The target is a DUF5071 domain-containing protein from Mesorhizobium.

Target sequence: MIDLQSLLPRDKYDLDSIPLIVKAGYPAIAPILDELLDWTADGNWPVARPLADFFVTLGPPLIDPISQVLQGTDGTQKWHCINLIVQRLPTDILRGLEKDLRRLADYPSDDDRREEVDVEAREILLRLEPVQT

Starting antibody Fv, with heavy (H:) and light (L:) chains each numbered sequentially: VH: QVQLVESGGGLVKPGGSLRLSCAASGFTFSNGWMSWVRQAPGKGLEWVGRIKSKAFGGTTDYAAPVKGRFTFSRDDSKNTLYLQMSSLKTEDTALYYCTTRRVLGFWSYLKKEYWGQGTLVTVSS VL: DIQMTQSPSSLSASVGDRVTITCRASQSIYIRLNWYQQKPGKAPKFLIYAAWFLAGGVPSRFRGSGSGTDFTLTISSLQPEDFATYYCQQYRYGQYTFGQGTKVEIK

Predicted starting complex, target first:
Amino acid sequence: MIDLQSLLPRDKYDLDSIPLIVKAGYPAIAPILDELLDWTADGNWPVARPLADFFVTLGPPLIDPISQVLQGTDGTQKWHCINLIVQRLPTDILRGLEKDLRRLADYPSDDDRREEVDVEAREILLRLEPVQT
Amino acid sequence: QVQLVESGGGLVKPGGSLRLSCAASGFTFSNGWMSWVRQAPGKGLEWVGRIKSKAFGGTTDYAAPVKGRFTFSRDDSKNTLYLQMSSLKTEDTALYYCTTRRVLGFWSYLKKEYWGQGTLVTVSS
Amino acid sequence: DIQMTQSPSSLSASVGDRVTITCRASQSIYIRLNWYQQKPGKAPKFLIYAAWFLAGGVPSRFRGSGSGTDFTLTISSLQPEDFATYYCQQYRYGQYTFGQGTKVEIK
């Protein structure tokens, strides 16, 4: 039995939890991946940077958790999710997020516009467009 | 290669008007958000304002010292950014740069901003 | 309006030194902060975005850190080409305010 509850950061300053999360790795952390992703919601949190660095290495398992964040209502969290994680992902992973990114670019909420989430989403979509011959 | 070339600077008296141009090439100008940044001789950088691309409403934001006196516009068919200055003050004396806040599309992957070399505006009696 | 204050205004250093420049925002900007390098007579060069990430082509001796209101640019081993003035710039609230600059001079 994996003690997943003990791997979660206790607060935004719990940097000691990060090496344990990395050591456990994927797929062991899969049941708490959504909750771990929430700890990247605010760049002011000391745990956000090292968690984001770890998440960038995970590949396809991130698609559904990230999609859930991008469908949410928190523009600040979406901005951080895009800048800390999504913009650093390979193109093949980004295509799994294309629908969410297009919705944010084309139909942003007022909060998305204020936080420039629509701008960040559009920038990534332009990387996915085919090169014209 | 991306190139931004400012022109239209010169000597003007206080209260006067001047129009600056910034000719762009090497990227899809209509996707770019454009800014003007100025630097008085021997001083630091001062953001003047920004104009968004048409896709984001083409709206402008200005720094407080120039609001109401400066107007940005863009002509995407000519790949040109404009700065219309009026009611000029001696405090407006500076080298004026145009710059991309973002160069969307192919260049966005490179995470670069591009700057012109500037055009000098001197406001003096 | 968000005010950006850099410290120090100038410093003297030798090649090989570790150089640290700070930038303080008058209110939280999360990590929405850029760093720029400017040499005399030249246009500014984009160094760092989102407080932490290197712009394209920037050497790894440059590092950005900090969040909220307090930010740091570090040059781990100063090179001859790094003598310049450095500016931070915030981009949170639709105003793209620069700090006043930090001049790094040869000792």

All structures here are computed rather than measured, as is every verdict on whether a mutation strengthens, weakens or maintains binding.

The first step, L:Y30F, is predicted to diminish binding. L:Tyr30, in CDR-L1, lies against Asp42, Asn44, Thr76 and His80 of the target, and phenylalanine keeps the same neighbors. The contacts therefore don't explain the loss, though the hydroxyl may suit these polar surroundings better than a bare ring does. The starting design is kept.

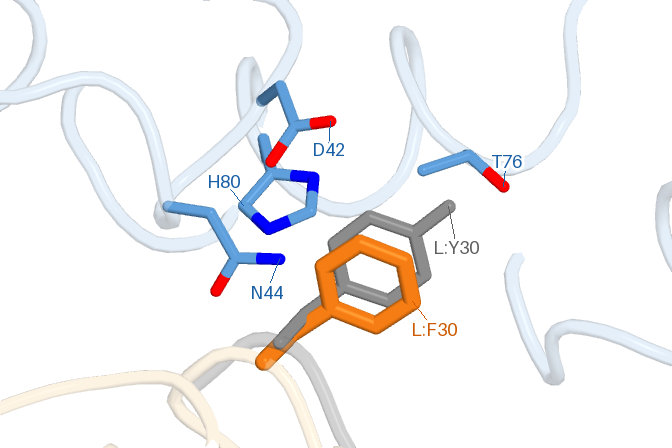
L:Y30F, with the old side chain in gray, the new one in orange, and target residues Asp42, Asn44, Thr76 and His80 in blue. Each close-up shows one of several predicted models, with close polar atoms joined by dashes; the text goes by what most predictions agree on, which may be fewer bonds.

L:Y30T, at the same position, is strongly disfavored by the calculation. The antibody can no longer be placed reliably on the target, so there are no new contacts to read. A short, branched threonine probably cannot span the surface that the tyrosine ring covers.

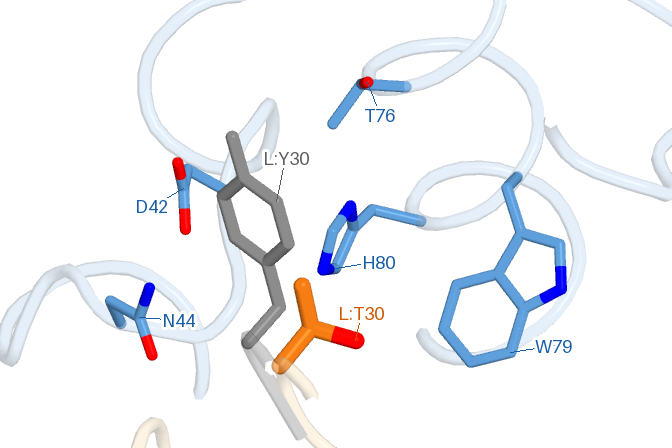
L:Y30T with target residues Asp42, Asn44, Thr76, Trp79 and His80.

Nearby in the loop, L:S28K is computed to be highly unfavorable. L:Ser28 makes a hydrogen bond to the target's Asn44, whereas with lysine the whole binding arrangement becomes uncertain. A long, charged side chain is presumably a poor substitute for a small hydroxyl working at close range.

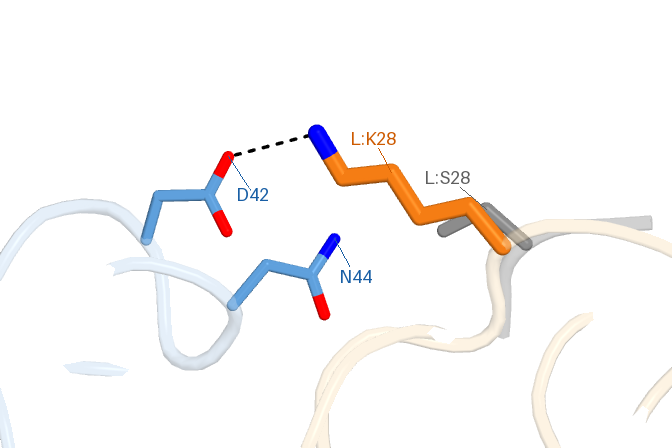
L:S28K beside the target's Asp42 and Asn44.

In CDR-H3, H:Y109S leaves predicted binding about where it was. The tyrosine rests against the target's Arg127, while serine finds no lasting partner. That contact seems to be worth little, but removing it gains nothing either, and the tyrosine stays.

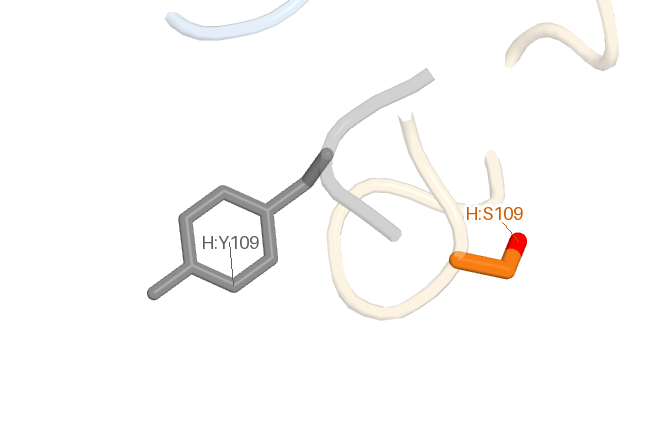
H:Y109S, with the old binder laid onto the new pose and no target residue near enough to draw.

Back in CDR-L1, L:Y30S is predicted to diminish binding sharply. The ring's contacts with target Asp42, Asn44, Thr76 and His80 give way to a poorly defined complex. Serine, like threonine, offers a hydroxyl without a ring, and both fare much worse than phenylalanine, which suggests that the ring is the more important part of the tyrosine.

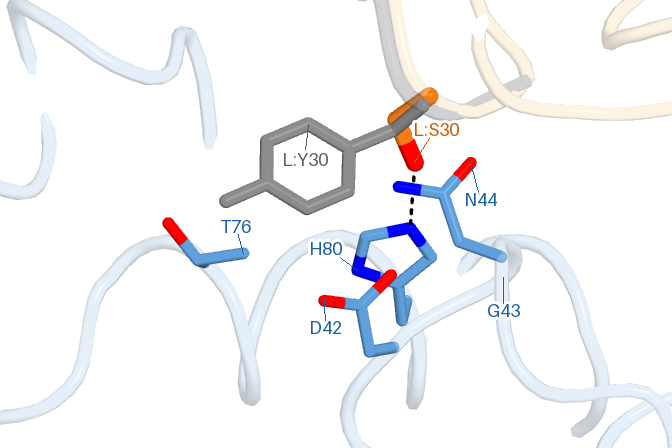
L:Y30S among target residues Asp42, Gly43, Asn44, Thr76 and His80.

The next step, L:Y91F in CDR-L3, is predicted to boost binding. Tyrosine only grazes the target's Trp79, but phenylalanine packs against it, perhaps because the ring can settle closer without a hydroxyl to accommodate. The interface also adjusts elsewhere. L:Tyr49 now lies against target Asn83 and hydrogen-bonds to it, and target Arg127 gains a backbone hydrogen bond involving H:Ser108 while losing its contact with H:Tyr109. This becomes the best design so far, and the next mutation is made on it.

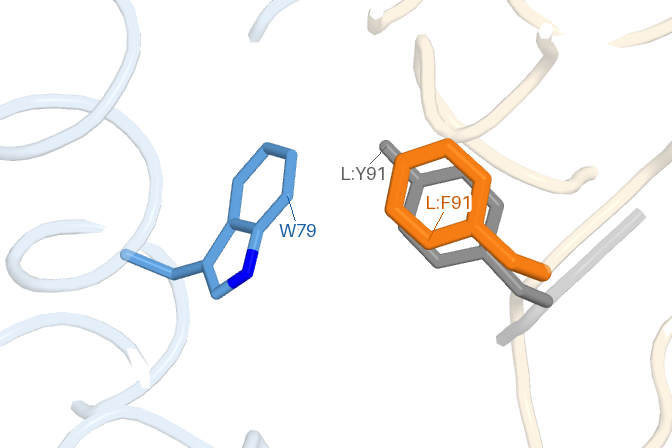
L:Y91F next to the target's Trp79.

The calculation heavily disfavors L:Y30P. Where tyrosine covers the target's Asp42, Asn44, Thr76 and His80, proline yields no trustworthy model of the complex. This again fits a need for the aromatic ring, and proline may also distort the loop by restricting its backbone.

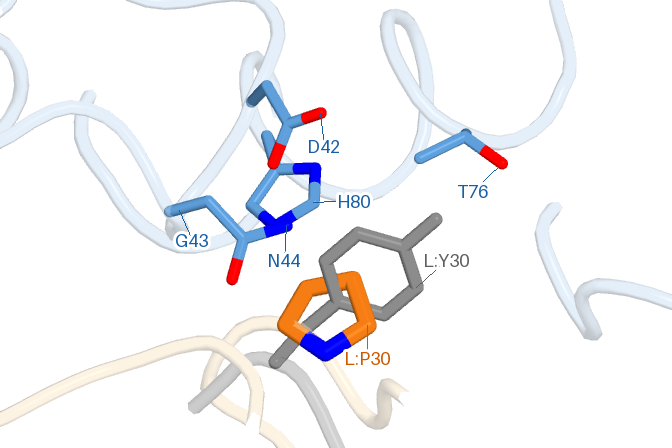
L:Y30P with the target's Asp42, Gly43, Asn44, Thr76 and His80.

One residue along, L:I31L is computed to be very unfavorable. In the best design so far, L:Ile31 sits against target Gly43 and Trp79, and with leucine the antibody's position is unresolved. The two side chains have the same size and similar hydrophobicity, so this site appears sensitive to shape, down to where the side chain branches.

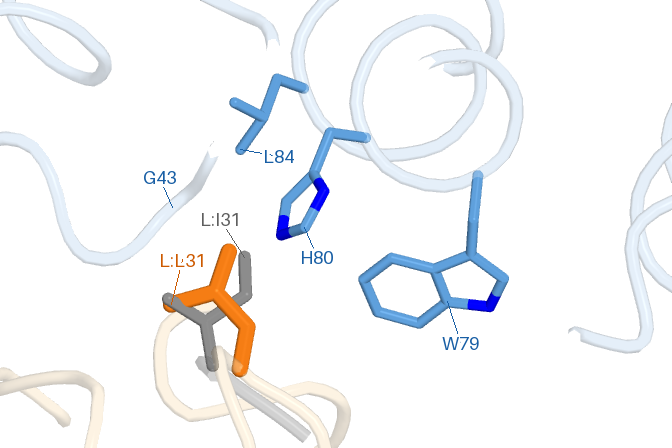
L:I31L with target residues Gly43, Trp79, His80 and Leu84.

H:F56L, in CDR-H2, is predicted to boost binding substantially. Leucine touches the same target residues as phenylalanine, namely Asp118, Val119 and Arg122, and the differences appear further away. H:Arg50 forms a salt bridge with target Glu116, H:Val103 comes to rest on target Glu123 and Arg127, and H:Leu104 leaves target Leu126. A plausible reading is that the smaller aliphatic side chain still covers the patch while letting the heavy chain seat itself better. The mutation is carried forward together with L:Y91F.

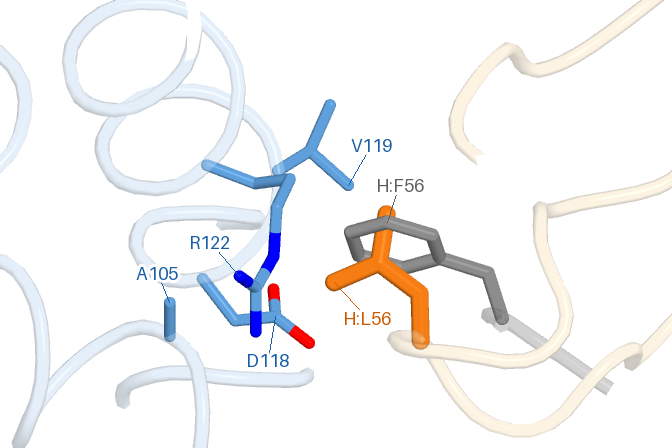
H:F56L with the target's Ala105, Asp118, Val119 and Arg122.

In CDR-L3, L:R92K is strongly disfavored by the calculation. Arginine makes a salt bridge with the target's Glu115, which lysine hardly reaches. H:Tyr109 picks up a contact with target Arg88, but H:Val103 loses its contact with target Glu123. Positive charge alone is apparently not enough here, and the reach and geometry of the guanidinium group probably matter.

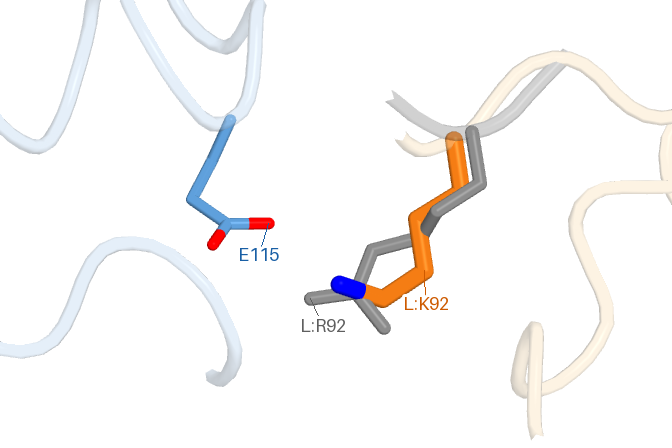
L:R92K and the target's Glu115.

Two CDR-H3 mutations made together, H:R101F and H:Y109H, are computed to be roughly neutral. H:Arg101 only brushes target Glu123 at this stage, and phenylalanine makes no consistent contact. H:Tyr109 skims target Gln87, while histidine skims both Gln87 and Arg127. Marginal contacts are being traded, which fits the unchanged outcome, and neither mutation is kept.

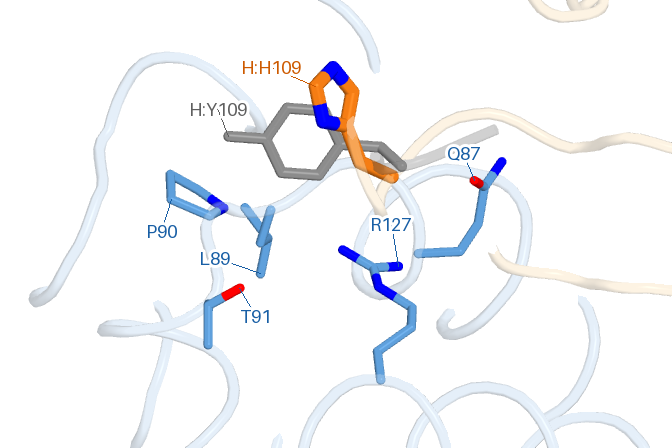
H:Y109H with target residues Gln87, Leu89, Pro90, Thr91 and Arg127.

Pairing H:L56K with H:R101W is predicted to diminish binding. Lysine exchanges leucine's packing against target Asp118, Val119 and Arg122 for a salt bridge to Asp118 and a hydrogen bond to the backbone of target Ala105. Tryptophan replaces a glancing contact with target Glu123 by equally faint ones with Glu116 and Val119. The loop around it changes partners too: H:Arg102 pairs with target Glu120 and joins H:Leu104 against Glu123, while H:Val103 lets go of Glu123 and Arg127. The new polar bonds may not repay the lost nonpolar packing, but the cost cannot be assigned to either mutation alone.

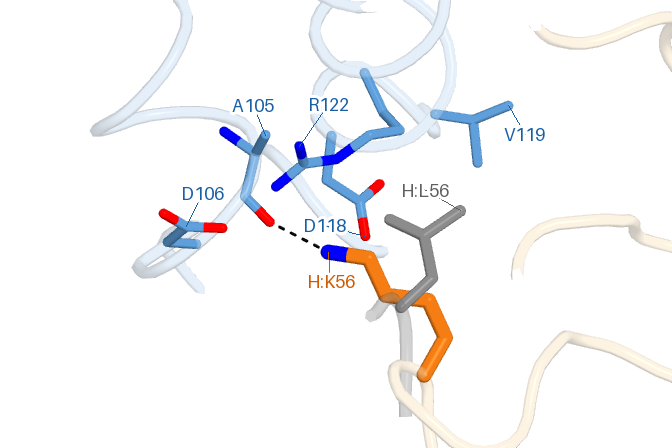
H:L56K with the target's Ala105, Asp106, Asp118, Val119 and Arg122.

L:R92S is computed to be unfavorable. The salt bridge to target Glu115 disappears, and serine makes no stable contact in its place. L:Gly94 gains a backbone hydrogen bond to target Glu116, but L:Ile31 comes away from target His80 and L:Trp52 from target Gly43. The new bond may be why serine costs less than lysine, although both results point to the value of the arginine's salt bridge.

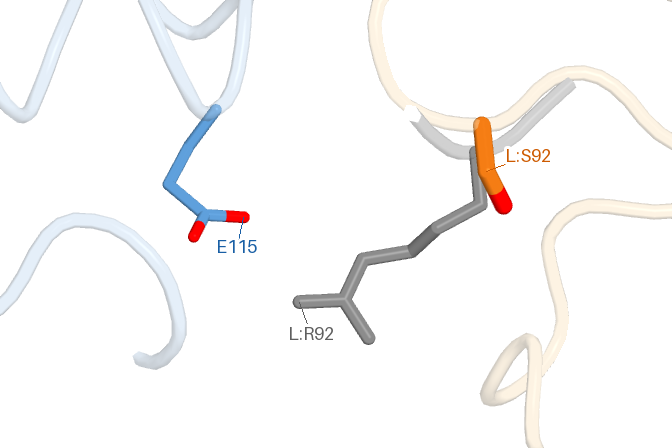
L:R92S and the target's Glu115.

The double mutation L:S28A and L:I31W is predicted to diminish binding greatly. The original serine hydrogen-bonds to target Asn44, and the isoleucine fits against target Gly43, Trp79 and His80, but the mutant has no dependable binding mode. Alanine cannot make that side-chain bond and tryptophan may be too bulky, so either or both could be responsible.

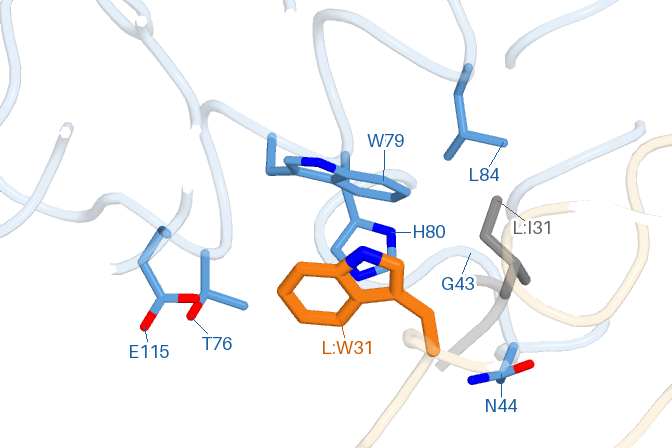
L:I31W with nearby target residues, including Gly43, Asn44, Trp79 and His80.

L:I31Y, made alone, is heavily disfavored by the calculation. Isoleucine's fit against target Gly43, Trp79 and His80 is replaced by a complex too uncertain to interpret. Taken with the leucine result, this suggests that the site needs the compact, beta-branched shape of isoleucine, and that extra aromatic surface is no substitute.

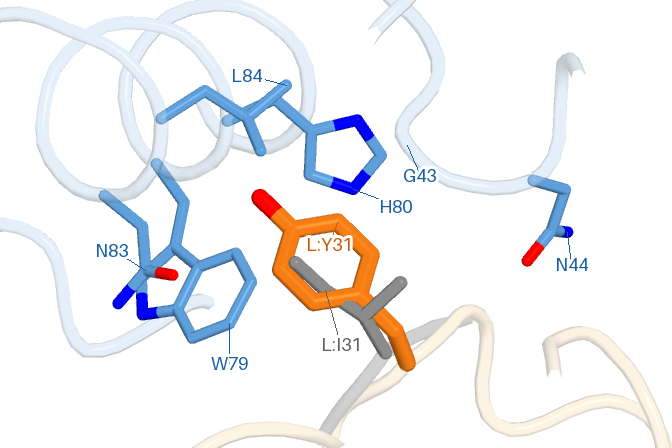
L:I31Y with the target's Gly43, Asn44, Trp79, His80, Asn83 and Leu84.

Combining H:W33I in CDR-H1 with H:L104G in CDR-H3 is computed to be favorable. Neither position does much directly. The tryptophan by now lies at the fringe of target Val119 and Glu123, and isoleucine just reaches Val119. The leucine has no persistent contact, and glycine lightly touches target Leu126. The clearer change is that H:Arg101 gains a salt bridge to target Glu123, as H:Val103 withdraws from Glu123 and Arg127. Less bulk and a more flexible loop may let the arginine reach this acidic helix, though the share of each mutation is unknown. Both enter the best design so far.

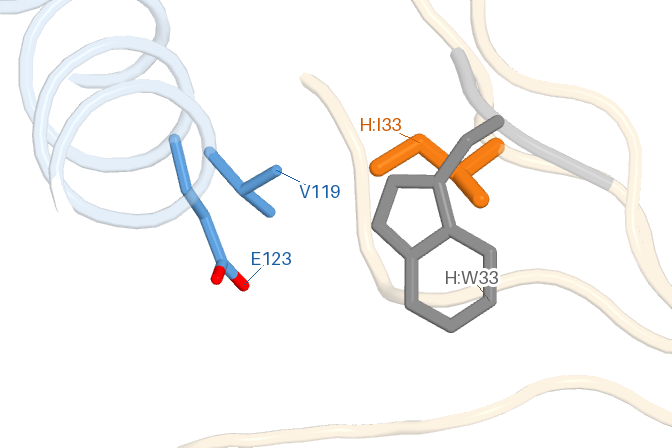
H:W33I with target residues Val119 and Glu123.

H:R101N makes essentially no difference to predicted binding. The arginine forms salt bridges with target Glu120 and Glu123 and lies along the latter, while asparagine does not engage the target. However, neighboring H:Arg102 now pairs with Glu120 and rests on Glu123, which probably compensates. The mutation is not adopted.

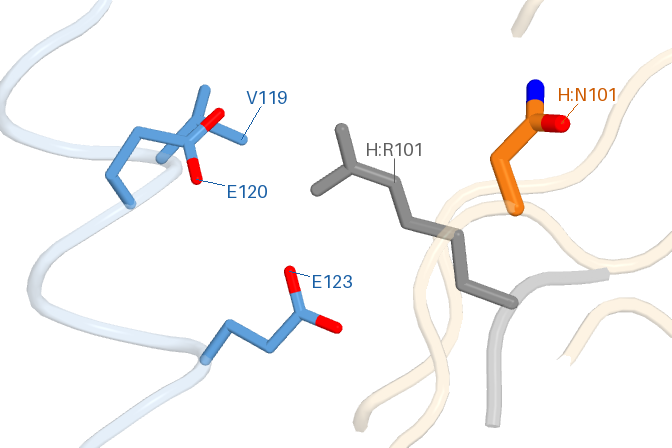
H:R101N with the target's Val119, Glu120 and Glu123.

The best design overall carries L:Y91F, H:F56L, H:W33I and H:L104G. It is predicted to bind far better than the starting antibody, and its interface is modelled with confidence.

Final sequence: VH: QVQLVESGGGLVKPGGSLRLSCAASGFTFSNGIMSWVRQAPGKGLEWVGRIKSKALGGTTDYAAPVKGRFTFSRDDSKNTLYLQMSSLKTEDTALYYCTTRRVGGFWSYLKKEYWGQGTLVTVSS VL: DIQMTQSPSSLSASVGDRVTITCRASQSIYIRLNWYQQKPGKAPKFLIYAAWFLAGGVPSRFRGSGSGTDFTLTISSLQPEDFATYYCQQFRYGQYTFGQGTKVEIK

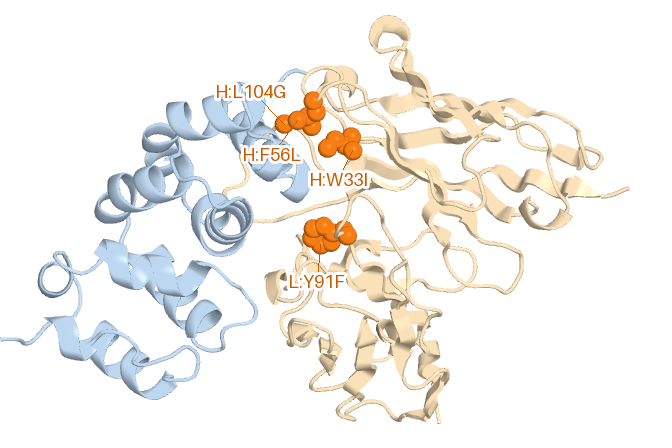
The whole final complex, with the target in pale blue, the binder in pale orange, and side chains that differ from the start as orange spheres.

Against this target, the predictions favor a light chain that closely fits the surface formed by the target's Asp42 to Asn44, Trp79 and His80. That means an aromatic ring at L:30, preferably tyrosine, isoleucine at L:31, and phenylalanine rather than tyrosine at L:91. Arginine is preferred at L:92 to reach target Glu115. Serine is the safest choice at L:28, although its hydrogen bond is not among the final contacts. L:Arg32, L:Tyr49, L:Trp52 and L:Phe53 extend the modelled interface, but their importance is untested.

On the heavy chain, the predictions favor a medium-sized aliphatic residue at H:56 against target Asp118, Val119 and Arg122, and the smaller pair of H:Ile33 and H:Gly104. Basic side chains face the target's Glu116, Glu120 and Glu123, supplied here by H:Arg50, H:Arg101 and H:Lys111, with H:Arg102 apparently able to stand in for its neighbor. H:101 and H:109 tolerate some variation. The changes to avoid are removing the ring at L:30, reshaping or enlarging L:31, putting lysine at L:28, and replacing L:Arg92, even with a residue of the same charge.